# A nanobody against a Listeria MucBP domain

Our target is a MucBP domain-containing protein from Listeria monocytogenes, and the sequence here may be just one domain of it. The site is a patch of beta strands and their neighbouring loops.

The target sequence is TSAKSLSGWTVKTTPNNATGVFTNSKQTVTYVYEKADGAPVTVKYVDADGNELATSDTLNGKIDAPYQTSAKSLSGWTVKTTPNNATGVFTNSTQTVTYVY

The binder, a nanobody, starts as QVKLEESGGGLVQAGGSLRLSCAASERFSGNYAVAWFRQAPGAEREFVAVIPMNNGRTYYADSVKGRFTISRDNAKVTVYLQMNNLKREDTAVYFCAVNVGTGSLDSSEYYDYWGQGTQVTVSS

Predicted starting complex, target first:
């Protein structure tokens, strides 16, 4: 046998009897699953023209796991725009969180 | 210096309930999230639940969904973990933790402040 594909999940444990010969007794094959890794979330810190003011952060997590971001304290700058997705969950799509100063 | 103090742990029979509290010595400014982690003997620290304070939307580990509820009071100084239908597998030291920055909220490495932990023991 082989593992079935489950959206948002990946195989964690492959059973030691995934292949074999039939016997006169019932046999059980068990696959254990875990949540799949989500696409990364990138956090950018930019000025109004899009120029980088601080090094971007990259967050990684499992699908449906929560994330949080915060603006960085930058000398001589204040936050102008706080993004709507400053908090959320990881998905199978990349996400960008942009703080504009 | 911010200090976190957990309370409410103890011995309880399987199927029972406990309510844990986490009190911070002062408010955090800006975005922050409060989480509960647990560590059973011989195991790695495990995420339990988190509440980000900016939107209040709770997230739970799959092993506790439907049984545990994380909440906060209106003053946002105290965070609670209501644990219902407790199982032997829930036996652990429970830690309160706070993330004040940027990070994945189910990973202990992103938490800046930690309490000393409170023991929860679930008996048969």
């Amino acid at each position: 046998t082989s593992a079935k594909s489950l959206s948002g999940w990946t195989v964690k444990t492959t059973p030691n009897n995934a292949t074999g010969v039939f016997t006169n007794s019932k046999q059980t094959v068990t696959y254990v699953y875990e949540k799949a890794d989500g696409a990364p979330v990138t956090v950018k810190y930019v000025d109004a023209d899009g120029n980088e003011l601080a090094t971007s952060d990259t967050l990684n997590g499992k699908i449906d796991a929560p994330y949080q971001t915060s603006a960085k304290s930058l000398s001589g700058w204040t936050v102008k725009t706080t993004p709507n997705n400053a908090t959320g969950v990881f998905t199978n799509s990349t996400q960008t969180v942009t703080y504009v100063y | 210096q911010v200090k976190l103090e957990e309370s409410g742990g103890g011995l309880v029979q399987a199927g029972g309930s406990l309510r844990l509290s986490c009190a911070a010595s002062e408010r955090f400014s800006g975005n922050y999230a409060v989480a509960w982690f647990r560590q059973a003997p011989g195991a790695e620290r495990e995420f339990v639940a988190v509440i980000p304070m900016n939107n209040g939307r709770t997230y739970y580990a799959d092993s506790v969904k439907g049984r545990f509820t994380i909440s906060r009071d209106n003053a946002k100084v105290t965070v609670y973990l209501q644990m219902n239908n407790l199982k032997r597998e829930d036996t652990a030291v429970y830690f309160c933790a706070v993330n004040v920055g940027t990070g994945s909220l189910d990973s202990s490495e992103y938490y800046d402040y930690w309490g000393q932990g409170t023991q929860v023991t679930v008996s048969s």

Numbering runs sequentially along each chain, without an antibody scheme. Every structure and every change in binding I describe is computed, not measured.

At the outset, the binder's CDR3 loop lies along target residues Pro66 to Ser70. CDR1 also meets that stretch, while CDR2 reaches target Pro66, Thr87 and Val89. We compare each variant with the best design so far, which I call the parent.

## The CDR3 loop and its CDR2 flank

We begin with binder Leu105 to Gln, and predicted affinity is compromised. Leucine packs against target Pro66, Tyr67 and Gln68 while its backbone hydrogen-bonds to that of Pro66. With glutamine, the complex cannot be placed reliably. A polar amide is probably a poor replacement for hydrocarbon against the proline and tyrosine rings.

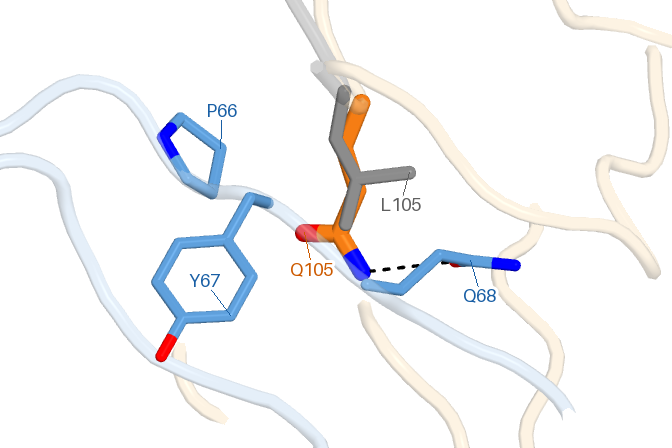
Binder Leu105 to Gln beside target Pro66, Tyr67 and Gln68, with the old side chain gray, the new one orange and the target blue. Dashes in these pictures mark polar contacts in a single prediction; the description keeps to bonds found in a majority of the models.

If I had to sum up the prediction for binder Asn54 to Asp in a word, it'd be neutral. The asparagine hydrogen-bonds to target Thr87 and packs against it, whereas aspartate only grazes it. That contact seems to contribute little, and we keep the parent.

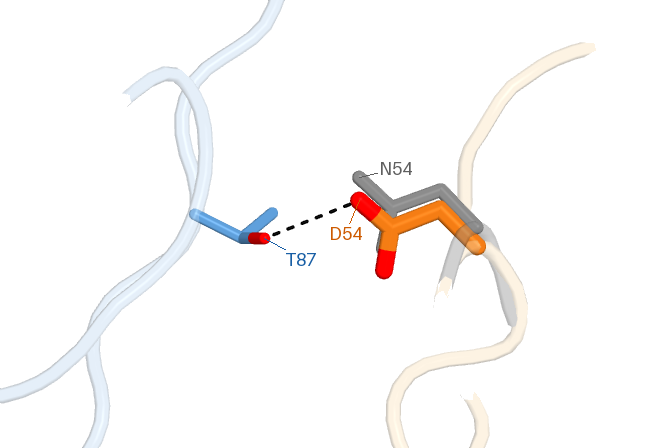
Binder Asn54 to Asp near target Thr87.

Introduced into the parent, binder Thr102 to Asn produces a predicted gain in binding. Both residues pack against target Leu59 and Thr69 and bond to the backbone of Ser70, but asparagine adds hydrogen bonds to Tyr45 and Asp57. Its amide reaches further than threonine's hydroxyl and can both donate and accept, which plausibly explains the gain. Nearby, binder Val100 gains a backbone bond to target Ser70, and binder Gly101 loses its bond to Gln68. This variant becomes the parent.

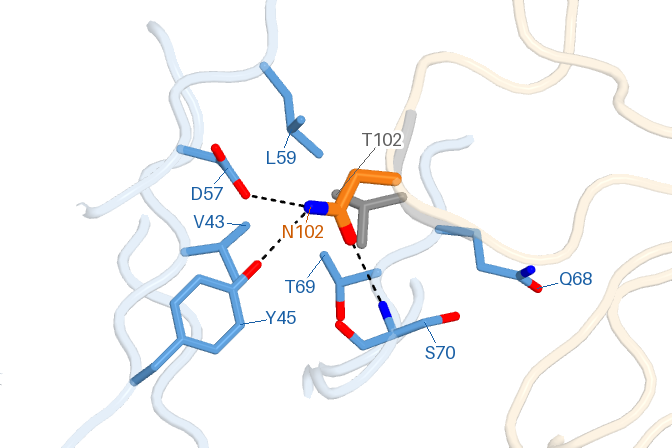
Binder Thr102 to Asn among target Tyr45, Asp57, Leu59, Thr69 and Ser70.

Now the binder is changed by Gly103 to His, and what follows is a large predicted impairment. The backbone pairing with target Gln68 survives, but the neighbours shift: binder Val100 and Gly101 lose their bonds to target Ser70, and binder Asn99 loses a bond to Gln68. New contacts from binder Gly101 and Asp106 do not compensate. I suspect the loop needs glycine's small size or backbone freedom here.

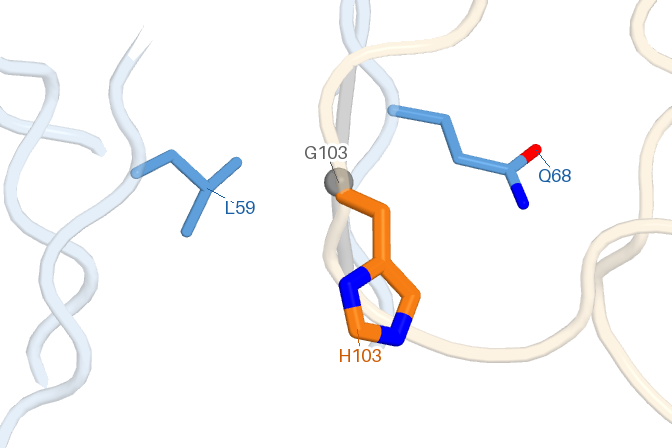
Binder Gly103 to His near target Leu59 and Gln68.

With binder Asp106 to Trp, predicted binding deteriorates versus the parent. Aspartate only brushes target Ala65 and Pro66, while tryptophan packs on both, and on Lys62 and Asp64 too. The added contact does not explain the loss, though covering charged groups with a large ring may carry a cost.

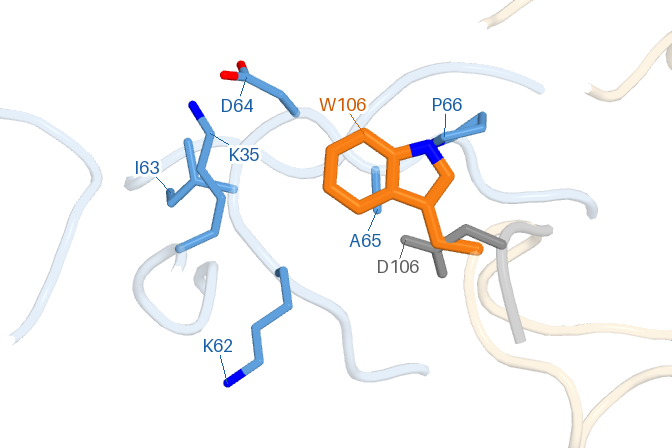
Binder Asp106 to Trp beside target Lys62, Asp64, Ala65 and Pro66.

Take binder Asn99 to Leu together with Ser107 to Lys; relative to the parent, predicted binding improves. Leucine gives up asparagine's hydrogen bonds to target Gln68 and hardly meets it. Lysine just reaches target Asn60 and Gly61, where serine had no lasting contact. Binder Gly101 regains its backbone bond to target Gln68, while it and Val100 lose theirs to Ser70. These contacts offer no clear explanation, and neither substitution can take the credit alone. We carry both forward.

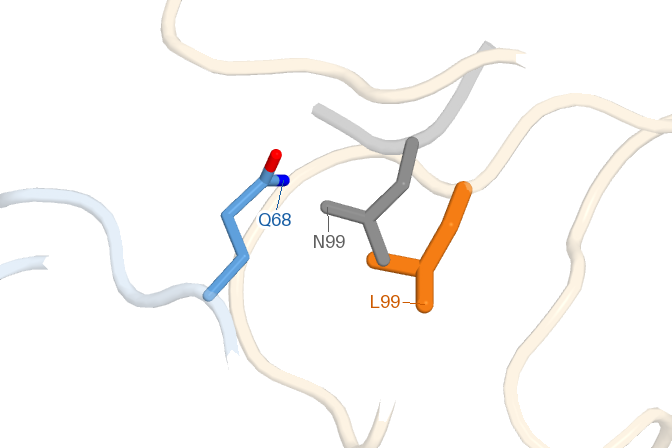
Binder Asn99 to Leu next to target Gln68.

## Position 59 in CDR2

For binder Tyr59 to Trp, predicted affinity is unaltered. Tyrosine rests on target Ala65 and Pro66, and the larger indole rests on Pro66 and Val89. One nonpolar contact is apparently traded for another.

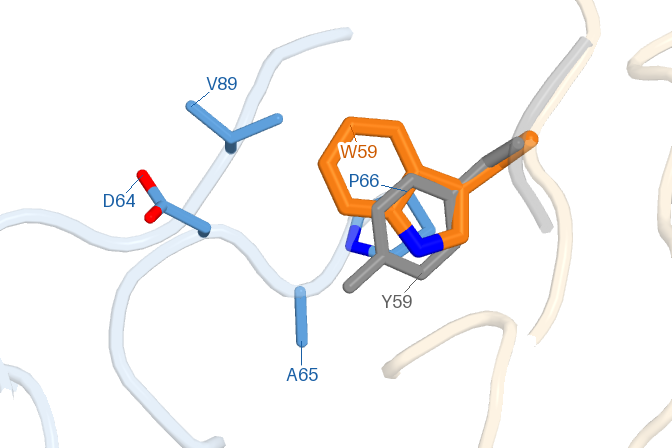
Binder Tyr59 to Trp near target Ala65, Pro66 and Val89.

My word for the predicted effect of binder Tyr59 to Phe is neutral. Phenylalanine keeps the packing on target Ala65 and Pro66, so the hydroxyl looks dispensable. All three aromatic rings lie against the proline about equally well, and tyrosine stays.

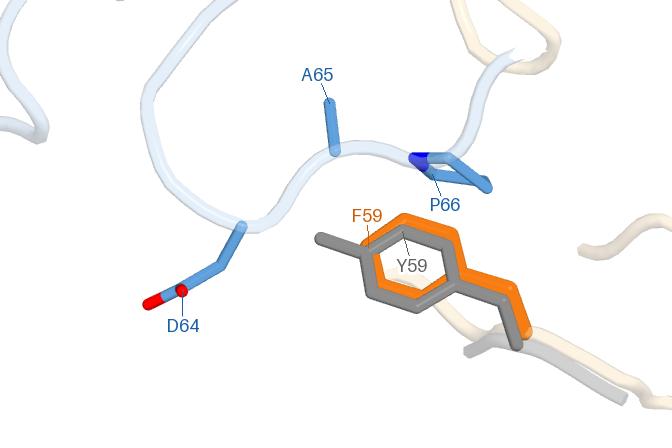
Binder Tyr59 to Phe near target Asp64, Ala65 and Pro66.

## Around target Gln68 and Ser70

Introduced together, binder Gly101 to Leu and Asn102 to His produce a large loss in predicted binding. The backbone bond from position 101 moves from target Gln68 to Ser70. Histidine keeps the bond to target Asp57 and the packing on Leu59 and Thr69, but loses the bonds to Tyr45 and the Ser70 backbone. The ring may fit this polar spot less well than the amide, or leucine may strain the loop; we cannot separate the two.

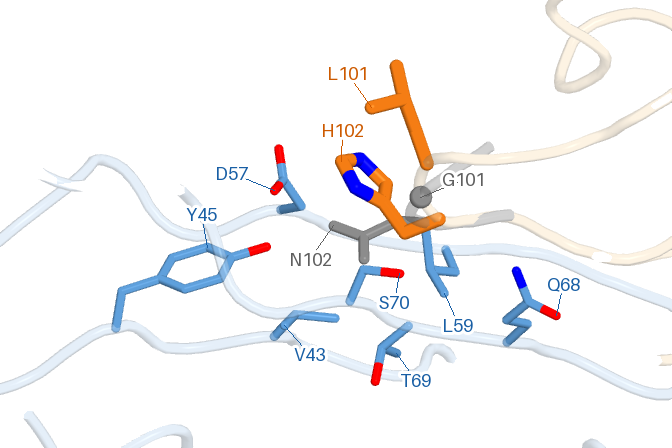
Binder Gly101 to Leu and Asn102 to His among target Tyr45, Asp57, Leu59, Gln68 and Ser70.

We change the binder by Asn31 to Arg, in CDR1, and the prediction is enhancement. Both residues pack on target Gln68 and bond to the backbone of Thr69. Arginine trades asparagine's contacts with Ser70 for a backbone bond to Gln68 and packing on Thr87. Binder Leu99 also settles against target Gln68, although binder Asn55 loses its bond to Thr87. A long, flexible side chain with a hydrogen-donating tip seems well suited to spanning this polar surface. This is our new parent.

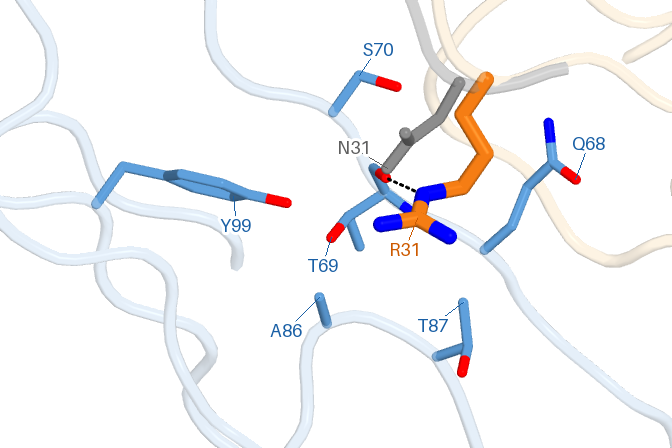
Binder Asn31 to Arg among target Gln68, Thr69, Ser70 and Thr87.

With binder Pro52 to Val and Thr58 to Ala, predicted binding falls below the parent's. Proline skims target Gln68, valine skims Gln68 and Thr87, and position 58 makes no steady contact either way. Binder Arg31 gains contact with target Ser70, but binder Leu99 comes off Gln68 and binder Tyr110 loses its bond to the backbone of target Asn60. The effect may be indirect, through the shape of CDR2.

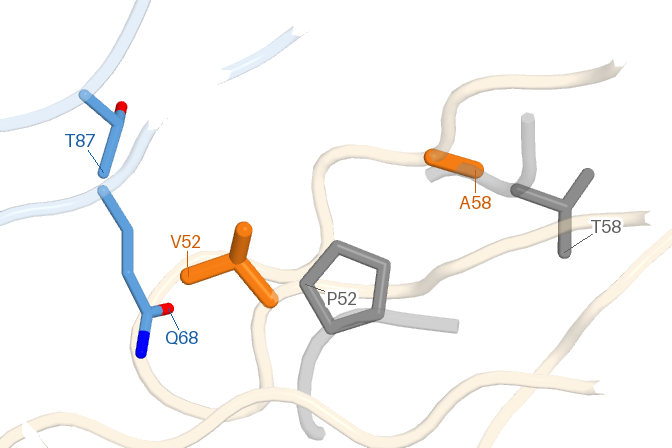
Binder Pro52 to Val and Thr58 to Ala, with target Gln68 and Thr87.

Take binder Arg31 to Tyr; against the parent, predicted binding deteriorates. Tyrosine packs only on target Ser70, giving up arginine's contacts with Gln68, Thr69 and Thr87, and binder Leu99 leaves Gln68. A rigid ring probably cannot follow the path that arginine takes.

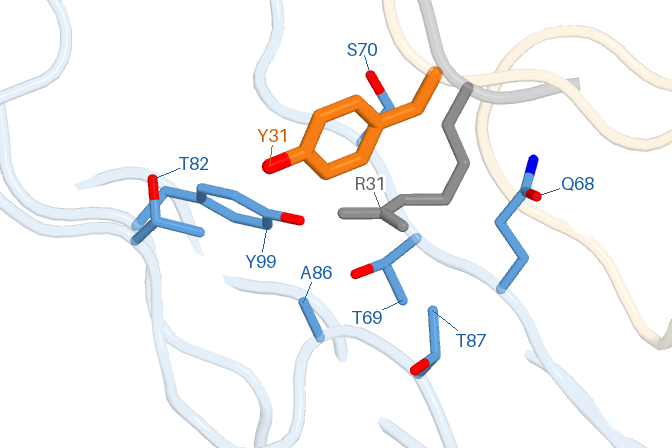
Binder Arg31 to Tyr near target Gln68, Thr69, Ser70 and Thr87.

For binder Arg31 to Leu with Gly103 to Val, predicted affinity is severely compromised. Both original residues bond to target Gln68 through their backbones, and the variant has no dependable pose. Leucine lacks a polar tip and valine restricts the backbone, so either could be responsible.

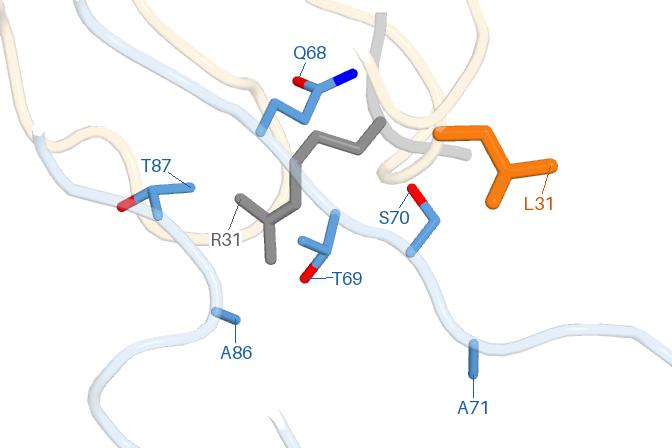
Binder Arg31 to Leu near target Gln68, Thr69, Ser70 and Thr87.

The prediction for binder Asn102 to Tyr, Leu105 to Tyr and Asp106 to Ser is, in short, much worse. No convincing complex emerges, so there are no new contacts to read. Bulky rings replace both the amide that bonds to target Tyr45 and Asp57 and the leucine on Pro66 to Gln68. Those seem likelier causes than the lightly engaged position 106, but none is isolated.

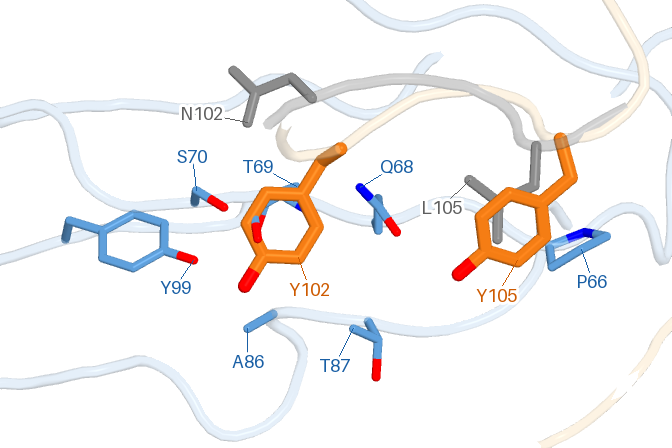
Binder Asn102 to Tyr and Leu105 to Tyr, laid onto the parent's pose, with target Pro66, Gln68, Thr69 and Ser70.

## CDR1 and CDR3, at and behind the contact surface

Introduced into the parent, binder Val34 to Met, Ser108 to Glu and Asp112 to Asn produce a predicted gain in binding. None of these positions touches the target steadily, before or after, so contacts do not explain it. Perhaps they alter how the loops are supported. All three carry forward as a set.

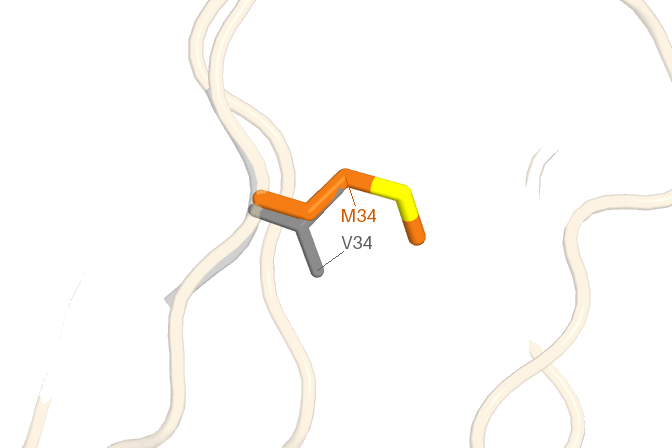
Binder Val34 to Met, with no target residue close enough to draw.

The binder is changed by Arg31 to Leu, Gly101 to Leu and Ser104 to Phe, and a large predicted impairment follows. In the parent, arginine spans target Gln68 to Ser70 and Thr87, glycine bonds to Gln68, and serine packs on Phe90. The variant cannot be positioned with confidence. Lost polar contacts and crowding of CDR3 are both plausible causes.

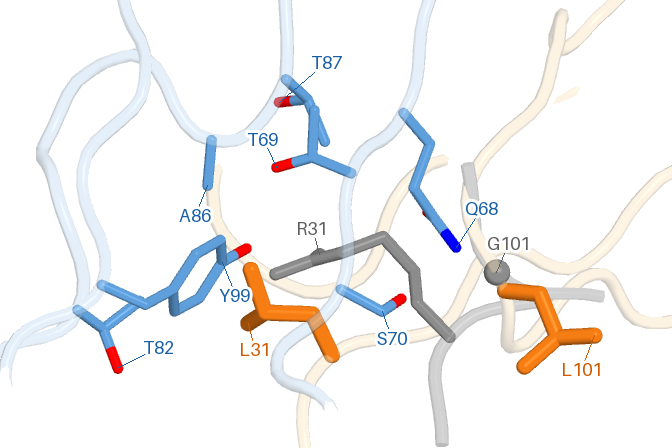
Binder Arg31 to Leu and Gly101 to Leu near target Gln68, Thr69, Ser70 and Thr87.

With binder Arg31 to Ser and Tyr110 to Trp, predicted binding weakens. Serine packs on target Gln68 and Ser70 and keeps the bond to the Thr69 backbone, but loses arginine's backbone bonds and its reach to Thr87. Tryptophan stays on target Leu59 but, lacking tyrosine's hydroxyl, drops the bond to the Asn60 backbone. Binder Leu99, Asn102 and Lys107 lose packing, while Asn55, Tyr59 and Ser104 gain contacts. Either substitution could account for the decline.

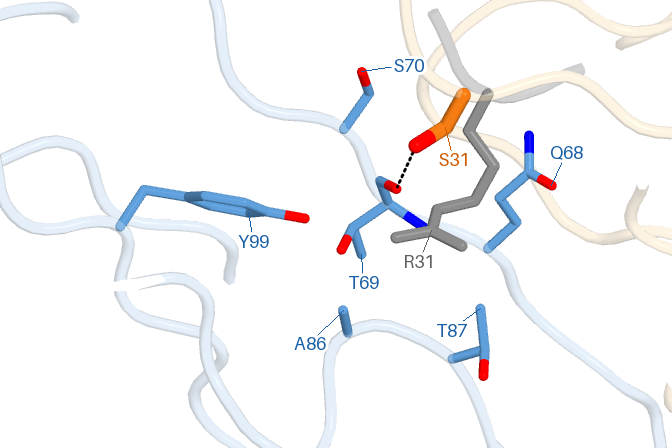
Binder Arg31 to Ser near target Gln68, Thr69, Ser70 and Thr87.

Take binder Gly103 to Asp; relative to the parent, predicted binding deteriorates sharply. As with histidine, the backbone pairing with target Gln68 persists while the surroundings change. Binder Arg31 loses its backbone bond to Gln68 and its packing on target Thr87, and binder Leu99 comes off Gln68, despite gains at binder Asn55, Tyr59 and Asp106. Such different side chains faring so similarly suggests that the difficulty is having a side chain here at all.

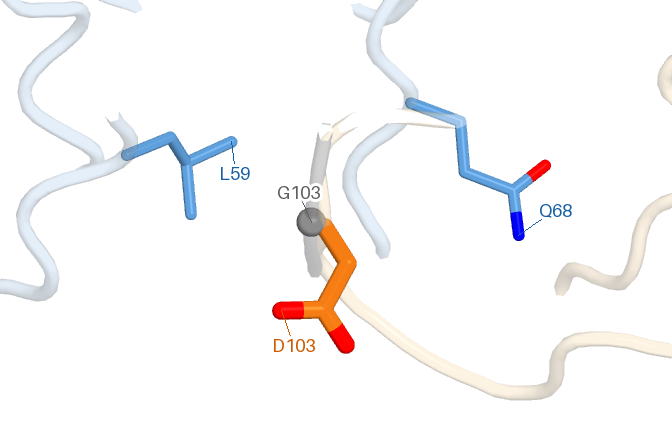
Binder Gly103 to Asp near target Leu59 and Gln68.

For binder Leu105 to Phe, predicted affinity is compromised. Phenylalanine keeps the backbone bond to target Pro66 and packs on Pro66 and Gln68, but loses Tyr67. Taken with glutamine, this suggests that the spot needs leucine's branched shape as well as its nonpolar character.

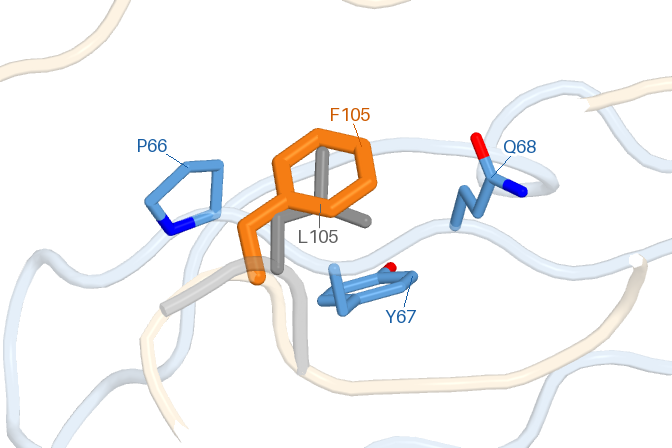
Binder Leu105 to Phe beside target Pro66, Tyr67 and Gln68.

## What this target wants

The best design overall carries Arg31, Met34, Leu99, Asn102, Lys107, Glu108 and Asn112. It is predicted to bind far better than the starting nanobody, with a confidently modelled interface.

Its sequence is QVKLEESGGGLVQAGGSLRLSCAASERFSGRYAMAWFRQAPGAEREFVAVIPMNNGRTYYADSVKGRFTISRDNAKVTVYLQMNNLKREDTAVYFCAVLVGNGSLDKEEYYNYWGQGTQVTVSS

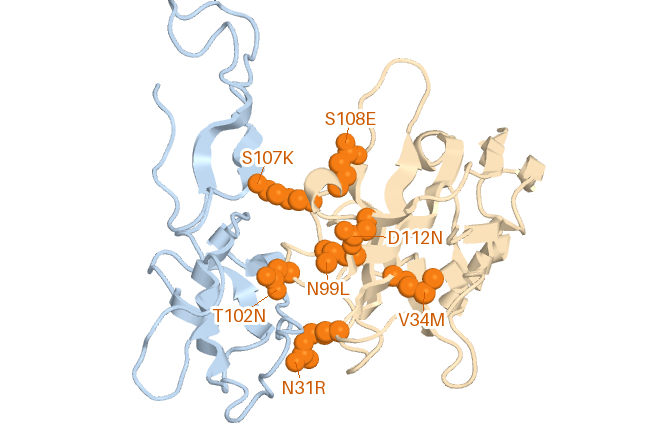
The whole final complex, with the target pale blue, the binder pale orange and the side chains that differ from the start as orange spheres.

The predictions favor a binder whose CDR3 backbone pairs with target Pro66 and Gln68. In that loop they favor glycine at 103, leucine at 105 against target Pro66 to Gln68, and an amide at 102 bridging target Tyr45, Asp57 and Ser70. In CDR1 they favor arginine's length and polarity at 31, reaching from target Gln68 to Thr87.

Binder position 59 accepts any of the three aromatics tested, and 54 accepts asparagine or aspartate. Binder Gly101, Ser104 and Tyr110 are worth keeping, though they were only changed alongside other positions. The same caution applies to Leu99 with Lys107, and to Met34, Glu108 and Asn112, which are supported only as groups.

The predictions argue against a side chain at binder 103, a polar or aromatic replacement at 105, tryptophan at 106 and tyrosine at 31. On this surface, they favor a compact CDR3 with well-placed hydrogen bonds over added bulk.